Student: The target is a helix-turn-helix domain-containing transposase protein from Cyanophyceae. Its site is a largely helical surface, with hydrophobic side chains bordered by charged and polar ones.

The target sequence is: MTSPLERIESHPQEAKRLIGIRYEDFISLVMLAEQRHIEKQAEIEKNKIRLIAPGGGRSAEMTVKQGICLCLVYLRQKPTFEILGLLFSVSRNKANKTFNYWVEILP

The starting nanobody is: EVQLLESGGGEVQPGGSLRLSCAASGFTILIIESSWYRQAPGKQREWVSTIRLNKKTKYAESVKGRFTISRDNAKNTLYLQMSSLRAEDTAVYYCATRALVRIGGPLGYQDYWGQGTLVTVKP

Predicted starting complex, target first:
Amino acid sequence: MTSPLERIESHPQEAKRLIGIRYEDFISLVMLAEQRHIEKQAEIEKNKIRLIAPGGGRSAEMTVKQGICLCLVYLRQKPTFEILGLLFSVSRNKANKTFNYWVEILP
Amino acid sequence: EVQLLESGGGEVQPGGSLRLSCAASGFTILIIESSWYRQAPGKQREWVSTIRLNKKTKYAESVKGRFTISRDNAKNTLYLQMSSLRAEDTAVYYCATRALVRIGGPLGYQDYWGQGTLVTVKP
Repeated sequence: MTSPLERIESHPQEAKRLIGIRYEDFISLVMLAEQRHIEKQAEIEKNKIRLIAPGGGRSAEMTVKQGICLCLVYLRQKPTFEILGLLFSVSRNKANKTFNYWVEILP
Repeated sequence: EVQLLESGGGEVQPGGSLRLSCAASGFTILIIESSWYRQAPGKQREWVSTIRLNKKTKYAESVKGRFTISRDNAKNTLYLQMSSLRAEDTAVYYCATRALVRIGGPLGYQDYWGQGTLVTVKP
């Protein structure tokens, strides 16, 4: 099943319609989000939060690209979190938590 | 460039209601948060309410329970529903928006302000 991220990466001209911004702006936003994510994880390490490993595995968590794409789909298409989870192959609760995390990381 | 235009101000009796609107035009990548501020004659501008991208809202204590901020993303319009108005609510109301935009090459944050709309609560 093709995720929204897979769709816009194979058809960049569809990004504005599907996620509300051009593909090149999406990539720039992902780069900014990666920098902010790294900064946030470094702050957590300085506070010696030993029970939470930084980053986790990519197979266990959504990538930054997936997370940002999920946020933009939500903002553009306004699906329920249940539908959003289906689109990104995660639970409703995971979709909700992913949205809230990345919306706080975004400037 | 983003431009903000407030409307909906006017005169109202104490206890009355008004709905302010702030229409945004121009290009942004994301609107991060939008706020209302007000400035009474001879006073400093004070924060009234904020709505964030995740739809969380905050209110100044002086307006809590009487004012409601909302946003219609389809219309790119911010609202402030004011109820139970009092003489001390008389002010010029400004909307402000923090947005992520592309200026030249990189992305950056920009803050935008409207010109203001006058609300007068007559005794």

How do they meet?

Tutor: Every structure and every effect on binding here is computed, not measured. Numbering runs sequentially along each chain, with no antibody scheme. In the binder's CDR1, Ile29 rests on target Ile21 and Asp25, and Ile32 on target Pro107. In CDR2, Leu53 and Asn54 meet target Val103. In CDR3, Leu100, Arg102, Leu107 and Tyr109 cover the target's helical stretch from Asp25 to Arg36.

Student: What does Asn54Val do in the first trial?

Tutor: It is predicted to be strongly deleterious. Binder Asn54 lies against target Val103 and hydrogen-bonds to target Glu104, whereas the valine variant has no reliable pose. Valine's branched, nonpolar side chain may suit this partly polar spot poorly.

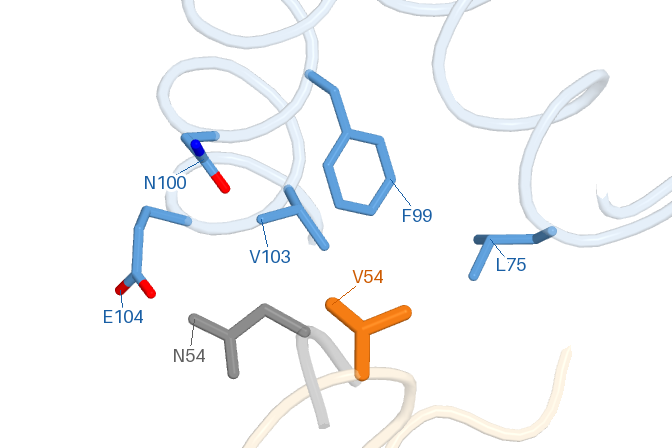
Asn54Val is shown near target Val103 and Glu104, with the old side chain gray, the new one orange and target residues blue. Each close-up shows one of several predicted models, with close polar atoms joined by dashes; the description keeps to bonds found in a majority of the models.

Student: What about Ile32Met with Arg102Ser?

Tutor: The pair is predicted to be strongly deleterious. Originally, binder Ile32 touches target Pro107, while binder Arg102 forms a salt bridge with target Asp25 and a hydrogen bond to Ser28, despite the target's positive Arg22 nearby. Serine cannot keep that bridge, but the variant cannot be placed confidently, and neither mutation can take the blame alone.

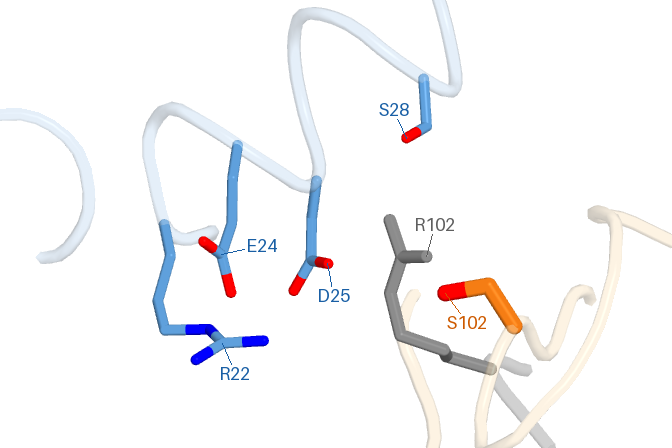
Arg102Ser is overlaid on the earlier pose near target Arg22, Asp25 and Ser28.

Student: How does Leu30Phe with Leu53Ile fare?

Tutor: A large deleterious effect is predicted. Binder Leu30, in CDR1, only grazes target Leu72, Leu75 and Leu106, and binder Leu53 sits against target Leu75 and Val103. The variant has no dependable pose. Both replacements are hydrophobic, so shape is a likelier problem than polarity.

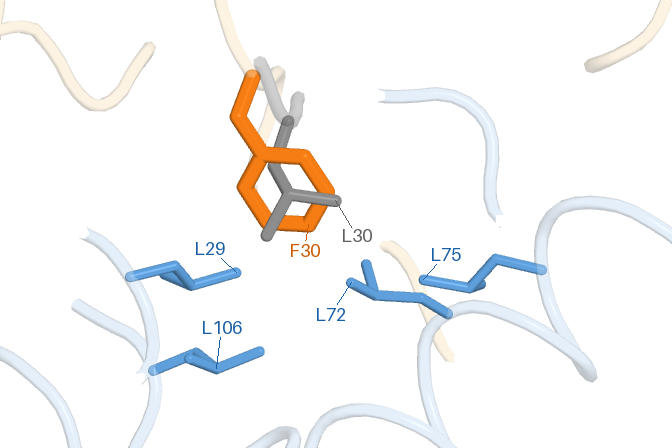
Leu30Phe is overlaid on the earlier pose near target Leu72, Leu75 and Leu106.

Student: And Leu53Phe with Leu100Lys?

Tutor: This trial is predicted to be strongly deleterious. It puts a bulky ring where binder Leu53 meets target Leu75 and Val103, and a charge where binder Leu100 meets target Leu32. Either could disrupt hydrophobic packing, though there is no trustworthy structure to show which does.

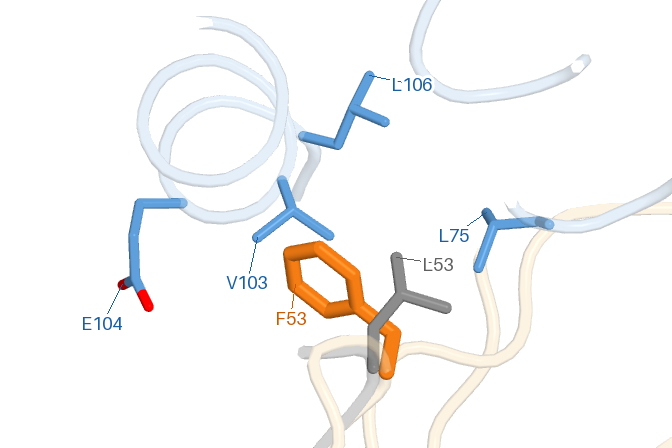
Leu53Phe is drawn on the earlier pose beside target Leu75 and Val103.

Student: What happens with Asn54Thr?

Tutor: It is predicted to be roughly neutral, and the start remains the best design so far. The pose changes, however: binder Thr54 just brushes target Ser28, in place of asparagine's contacts with target Val103 and Glu104. A similar result in a different pose does not show that threonine does the same job.

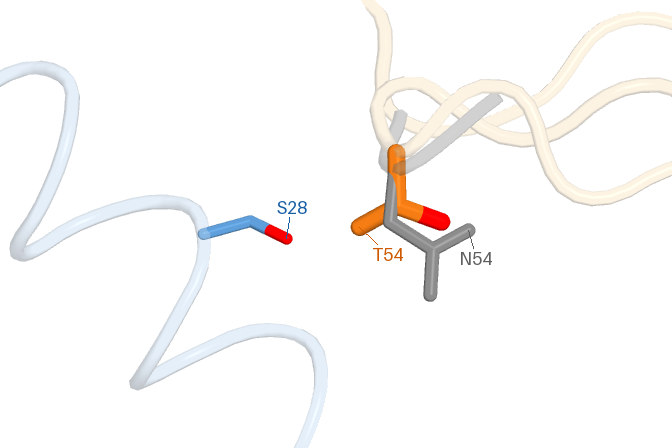
Asn54Thr is shown near target Ser28, with the old binder laid onto the new pose.

Student: What does Leu30Phe do alone?

Tutor: It is predicted to be strongly deleterious. Leucine's light contact with target Leu72, Leu75 and Leu106 gives way to an uncertain pose, perhaps because the ring needs more room. This mutation could account for the earlier result with Leu53Ile, whose own effect remains unknown.

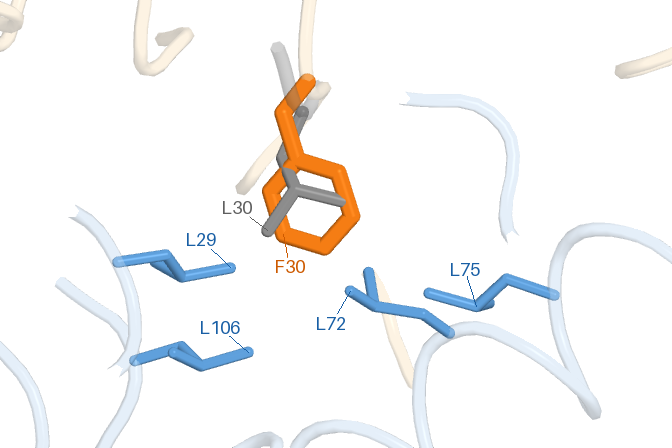
Leu30Phe is drawn on the earlier pose among target Leu29, Leu72, Leu75 and Leu106.

Student: How about Ile32Tyr with Asn54Ile?

Tutor: Together they are predicted to be strongly deleterious. The binder's original contacts with target Pro107, Val103 and Glu104 cannot be followed into any credible new pose. Isoleucine at 54 is branched and nonpolar like valine, but the larger tyrosine at 32 could also contribute.

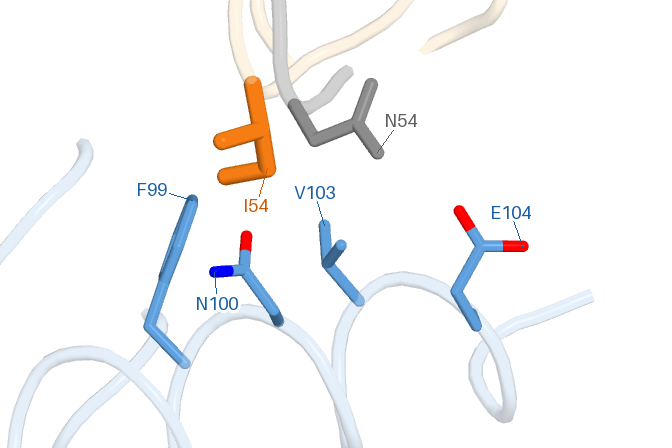
Asn54Ile is overlaid on the earlier pose near target Phe99, Val103 and Glu104.

Student: The next trial combines Leu53Phe, Asn54Gly and Arg102Ser. What is the result?

Tutor: The prediction is strongly deleterious, with no settled pose. The mutations enlarge the side chain facing target Leu75, remove the one bonding to target Glu104 and take away the charge paired with target Asp25. Their effects cannot be separated.

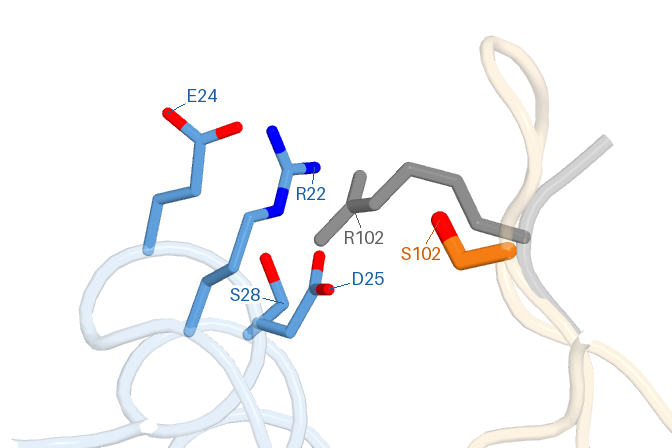
Arg102Ser is drawn on the earlier pose beside target Asp25 and Ser28.

Student: And Arg102Asn by itself?

Tutor: That is predicted to be strongly deleterious, and the binder's placement becomes uncertain. Asparagine can hydrogen-bond, but it is shorter and uncharged. This suggests that arginine's links to target Asp25 and Ser28 outweigh any repulsion from target Arg22.

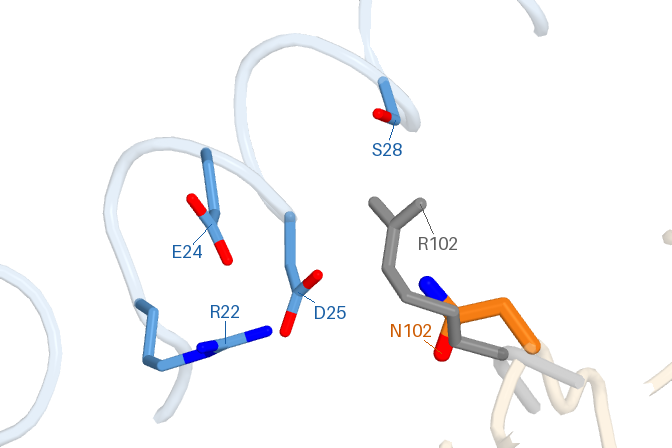
Arg102Asn is overlaid on the earlier pose near target Arg22, Asp25 and Ser28.

Student: What comes of Asn54Tyr, Arg102Tyr and Leu107Ile?

Tutor: The combination is predicted to be strongly deleterious. Rings replace the binder's polar partners for target Glu104 and Asp25, and the side chain lying on target Ser28 and Leu29 changes its branching. No reliable pose emerges. Losing the salt bridge is one plausible cause among several.

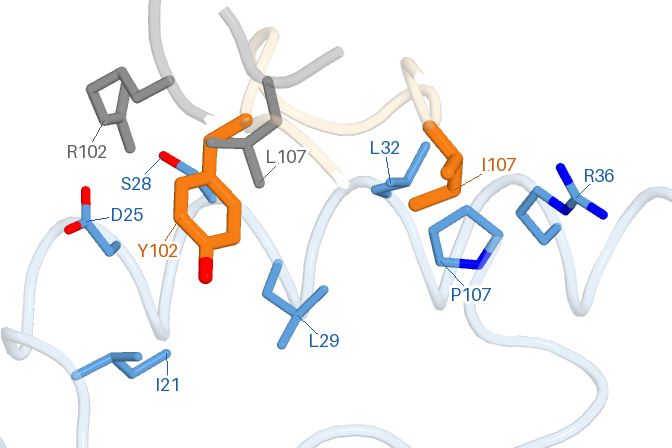
Arg102Tyr and Leu107Ile are drawn on the earlier pose near target Asp25, Ser28 and Leu29.

Student: What about Ile32Leu with Leu100Ile?

Tutor: This pair is predicted to be strongly beneficial and gives the best design so far. Binder Leu32 keeps the contact with target Pro107 and adds Leu106. Binder Ile100 keeps target Leu32 and adds Leu29. Elsewhere, binder Asn54 gains packing against target Phe99 and a hydrogen bond to target Asn100, while binder Tyr109 loses its bond to target Arg36 and settles against target Leu32. Leucine and isoleucine differ only in branching, so the gain probably reflects a closer fit to the hydrophobic surface. Both mutations carry forward, with their separate shares unknown.

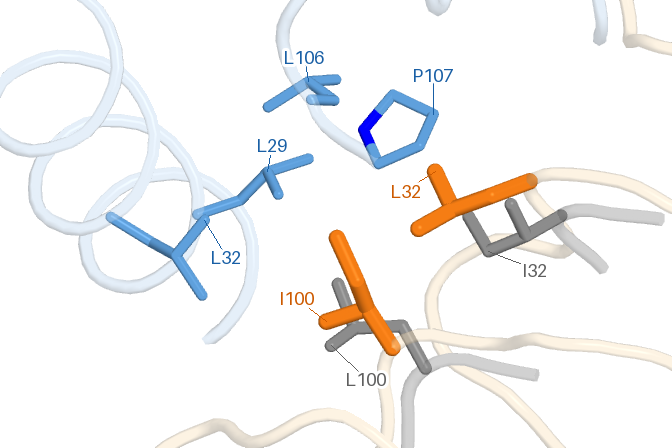
Leu100Ile and Ile32Leu are shown with target Leu29, Leu32, Leu106 and Pro107.

Student: On that design, what do Phe27Gln, Ile29Val and Lys55Gly do?

Tutor: They are predicted to be beneficial, and all are kept. In CDR1, Gln27 lightly touches target Lys16, where phenylalanine has no steady contact. The smaller Val29 stays on target Asp25 and exchanges target Ile21 for Leu29. Binder position 55, in CDR2, has no stable contact before or after, and Asn54 loses its bond to target Asn100. The shift toward target Leu29 may help, but no mutation is isolated.

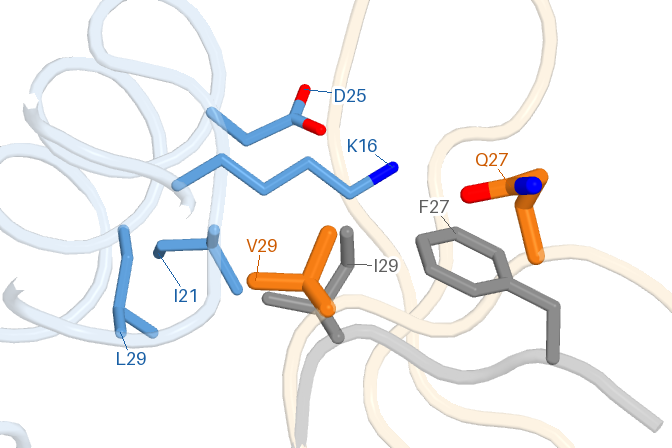
Ile29Val and Phe27Gln are shown with target Lys16, Ile21, Asp25 and Leu29.

Student: How does Arg52Ser with Asn54Phe compare?

Tutor: Against the best design so far, it is predicted to be strongly deleterious. Binder Arg52, in CDR2, skims target Val103, and Asn54 rests on target Phe99 and Val103. The variant cannot be positioned with confidence. The ring might crowd that spot, or arginine might help support the loop.

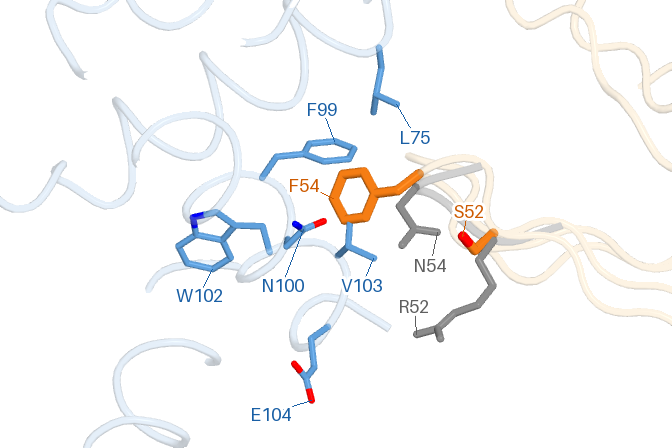
Asn54Phe and Arg52Ser are overlaid on the earlier pose near target Phe99 and Val103.

Student: And Thr28Ile?

Tutor: It is predicted to be beneficial and joins the best design so far. Neither side chain at this CDR1 position steadily touches the target, so direct contacts do not explain the gain. Elsewhere, binder Leu53 reaches target Pro107, framework Asn73 hydrogen-bonds to the backbone of target Leu75, and Asn54 leaves target Phe99. The mutation may subtly change how the binder sits.

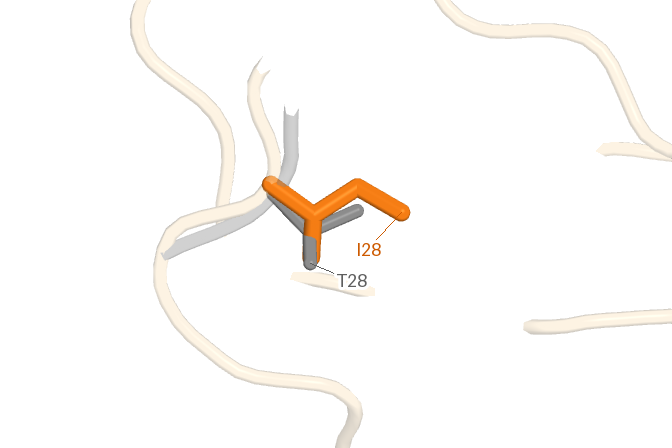
Thr28Ile is shown with no target residue close enough to draw.

Student: What does Leu107Thr do?

Tutor: Its predicted effect is strongly deleterious. Binder Leu107 covers target Ser28 and Leu29, whereas threonine retains only Ser28. Binder Val29 also loses target Leu29, Leu53 loses target Pro107, and Asn73 loses its hydrogen bond, although Arg102 gains packing against target Asp25. The shorter, more polar side chain seems to leave a hydrophobic patch poorly covered, with effects across the interface.

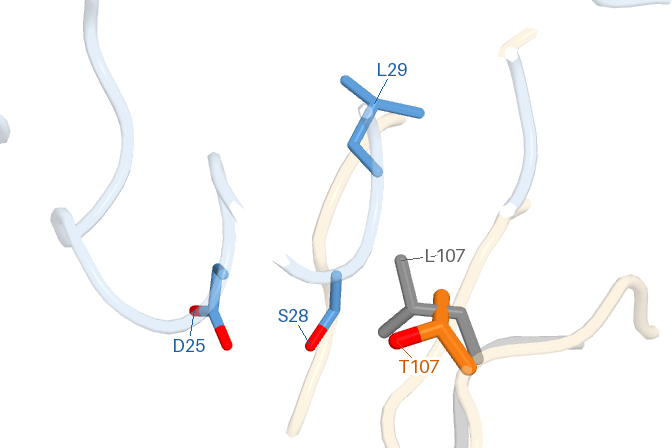
Leu107Thr is shown with target Asp25, Ser28 and Leu29.

Student: What about Val29Tyr, Leu53Tyr and Ile100Leu?

Tutor: This trial is predicted to be strongly deleterious. Beforehand, binder Val29 meets target Asp25 and Leu29, Leu53 meets target Leu75, Val103 and Pro107, and Ile100 meets target Leu32. Afterward, there is no convincing pose. The tyrosines may be too bulky, though the return to leucine may also matter.

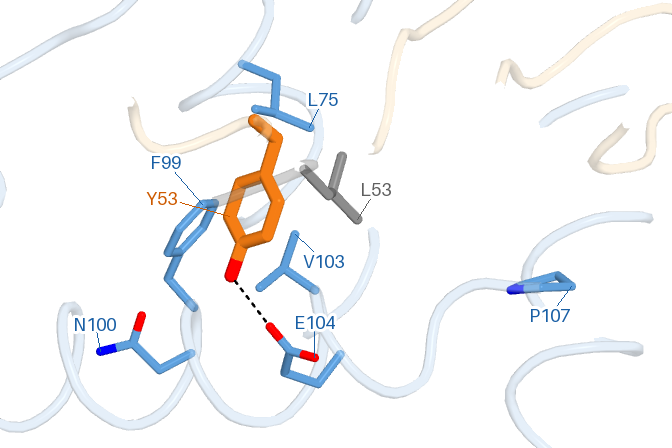
Leu53Tyr is drawn on the earlier pose near target Leu75, Val103 and Pro107.

Student: Which design is best overall?

Tutor: The one carrying Phe27Gln, Thr28Ile, Ile29Val, Ile32Leu, Lys55Gly and Leu100Ile. It has a confidently modelled interface and is predicted to bind far better than the start.

Its sequence is: EVQLLESGGGEVQPGGSLRLSCAASGQIVLILESSWYRQAPGKQREWVSTIRLNGKTKYAESVKGRFTISRDNAKNTLYLQMSSLRAEDTAVYYCATRAIVRIGGPLGYQDYWGQGTLVTVKP

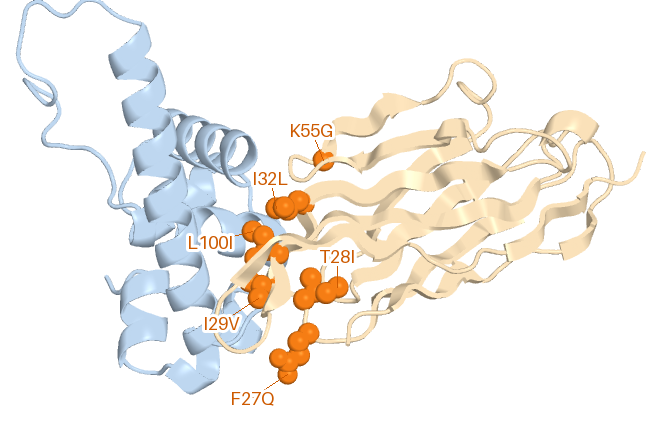
The whole final complex shows the target in pale blue and the binder in pale orange, with side chains that differ from the start as orange spheres.

Student: So what does this target want from a binder?

Tutor: The predictions favor closely fitted aliphatic side chains on its hydrophobic surface. Binder Val29 and Leu107 cover target Leu29, binder Ile100 meets target Leu32, binder Leu32 meets target Leu106 and Pro107, and binder Leu53 spans target Leu75, Val103 and Pro107. Binder Tyr109 adds packing, and it and Asn73 hydrogen-bond to the target's backbone. The predictions also favor arginine at binder position 102, facing target Asp25 and Ser28, and isoleucine at 28, apparently acting indirectly. At 54 they favor a small polar residue: asparagine, or threonine in a different pose.

They disfavor phenylalanine at binder position 30, valine at 54, asparagine at 102 and threonine at 107. Aromatic rings at 29, 32, 53 and 54 and lysine at 100 also look risky, although that evidence comes only from combined mutations.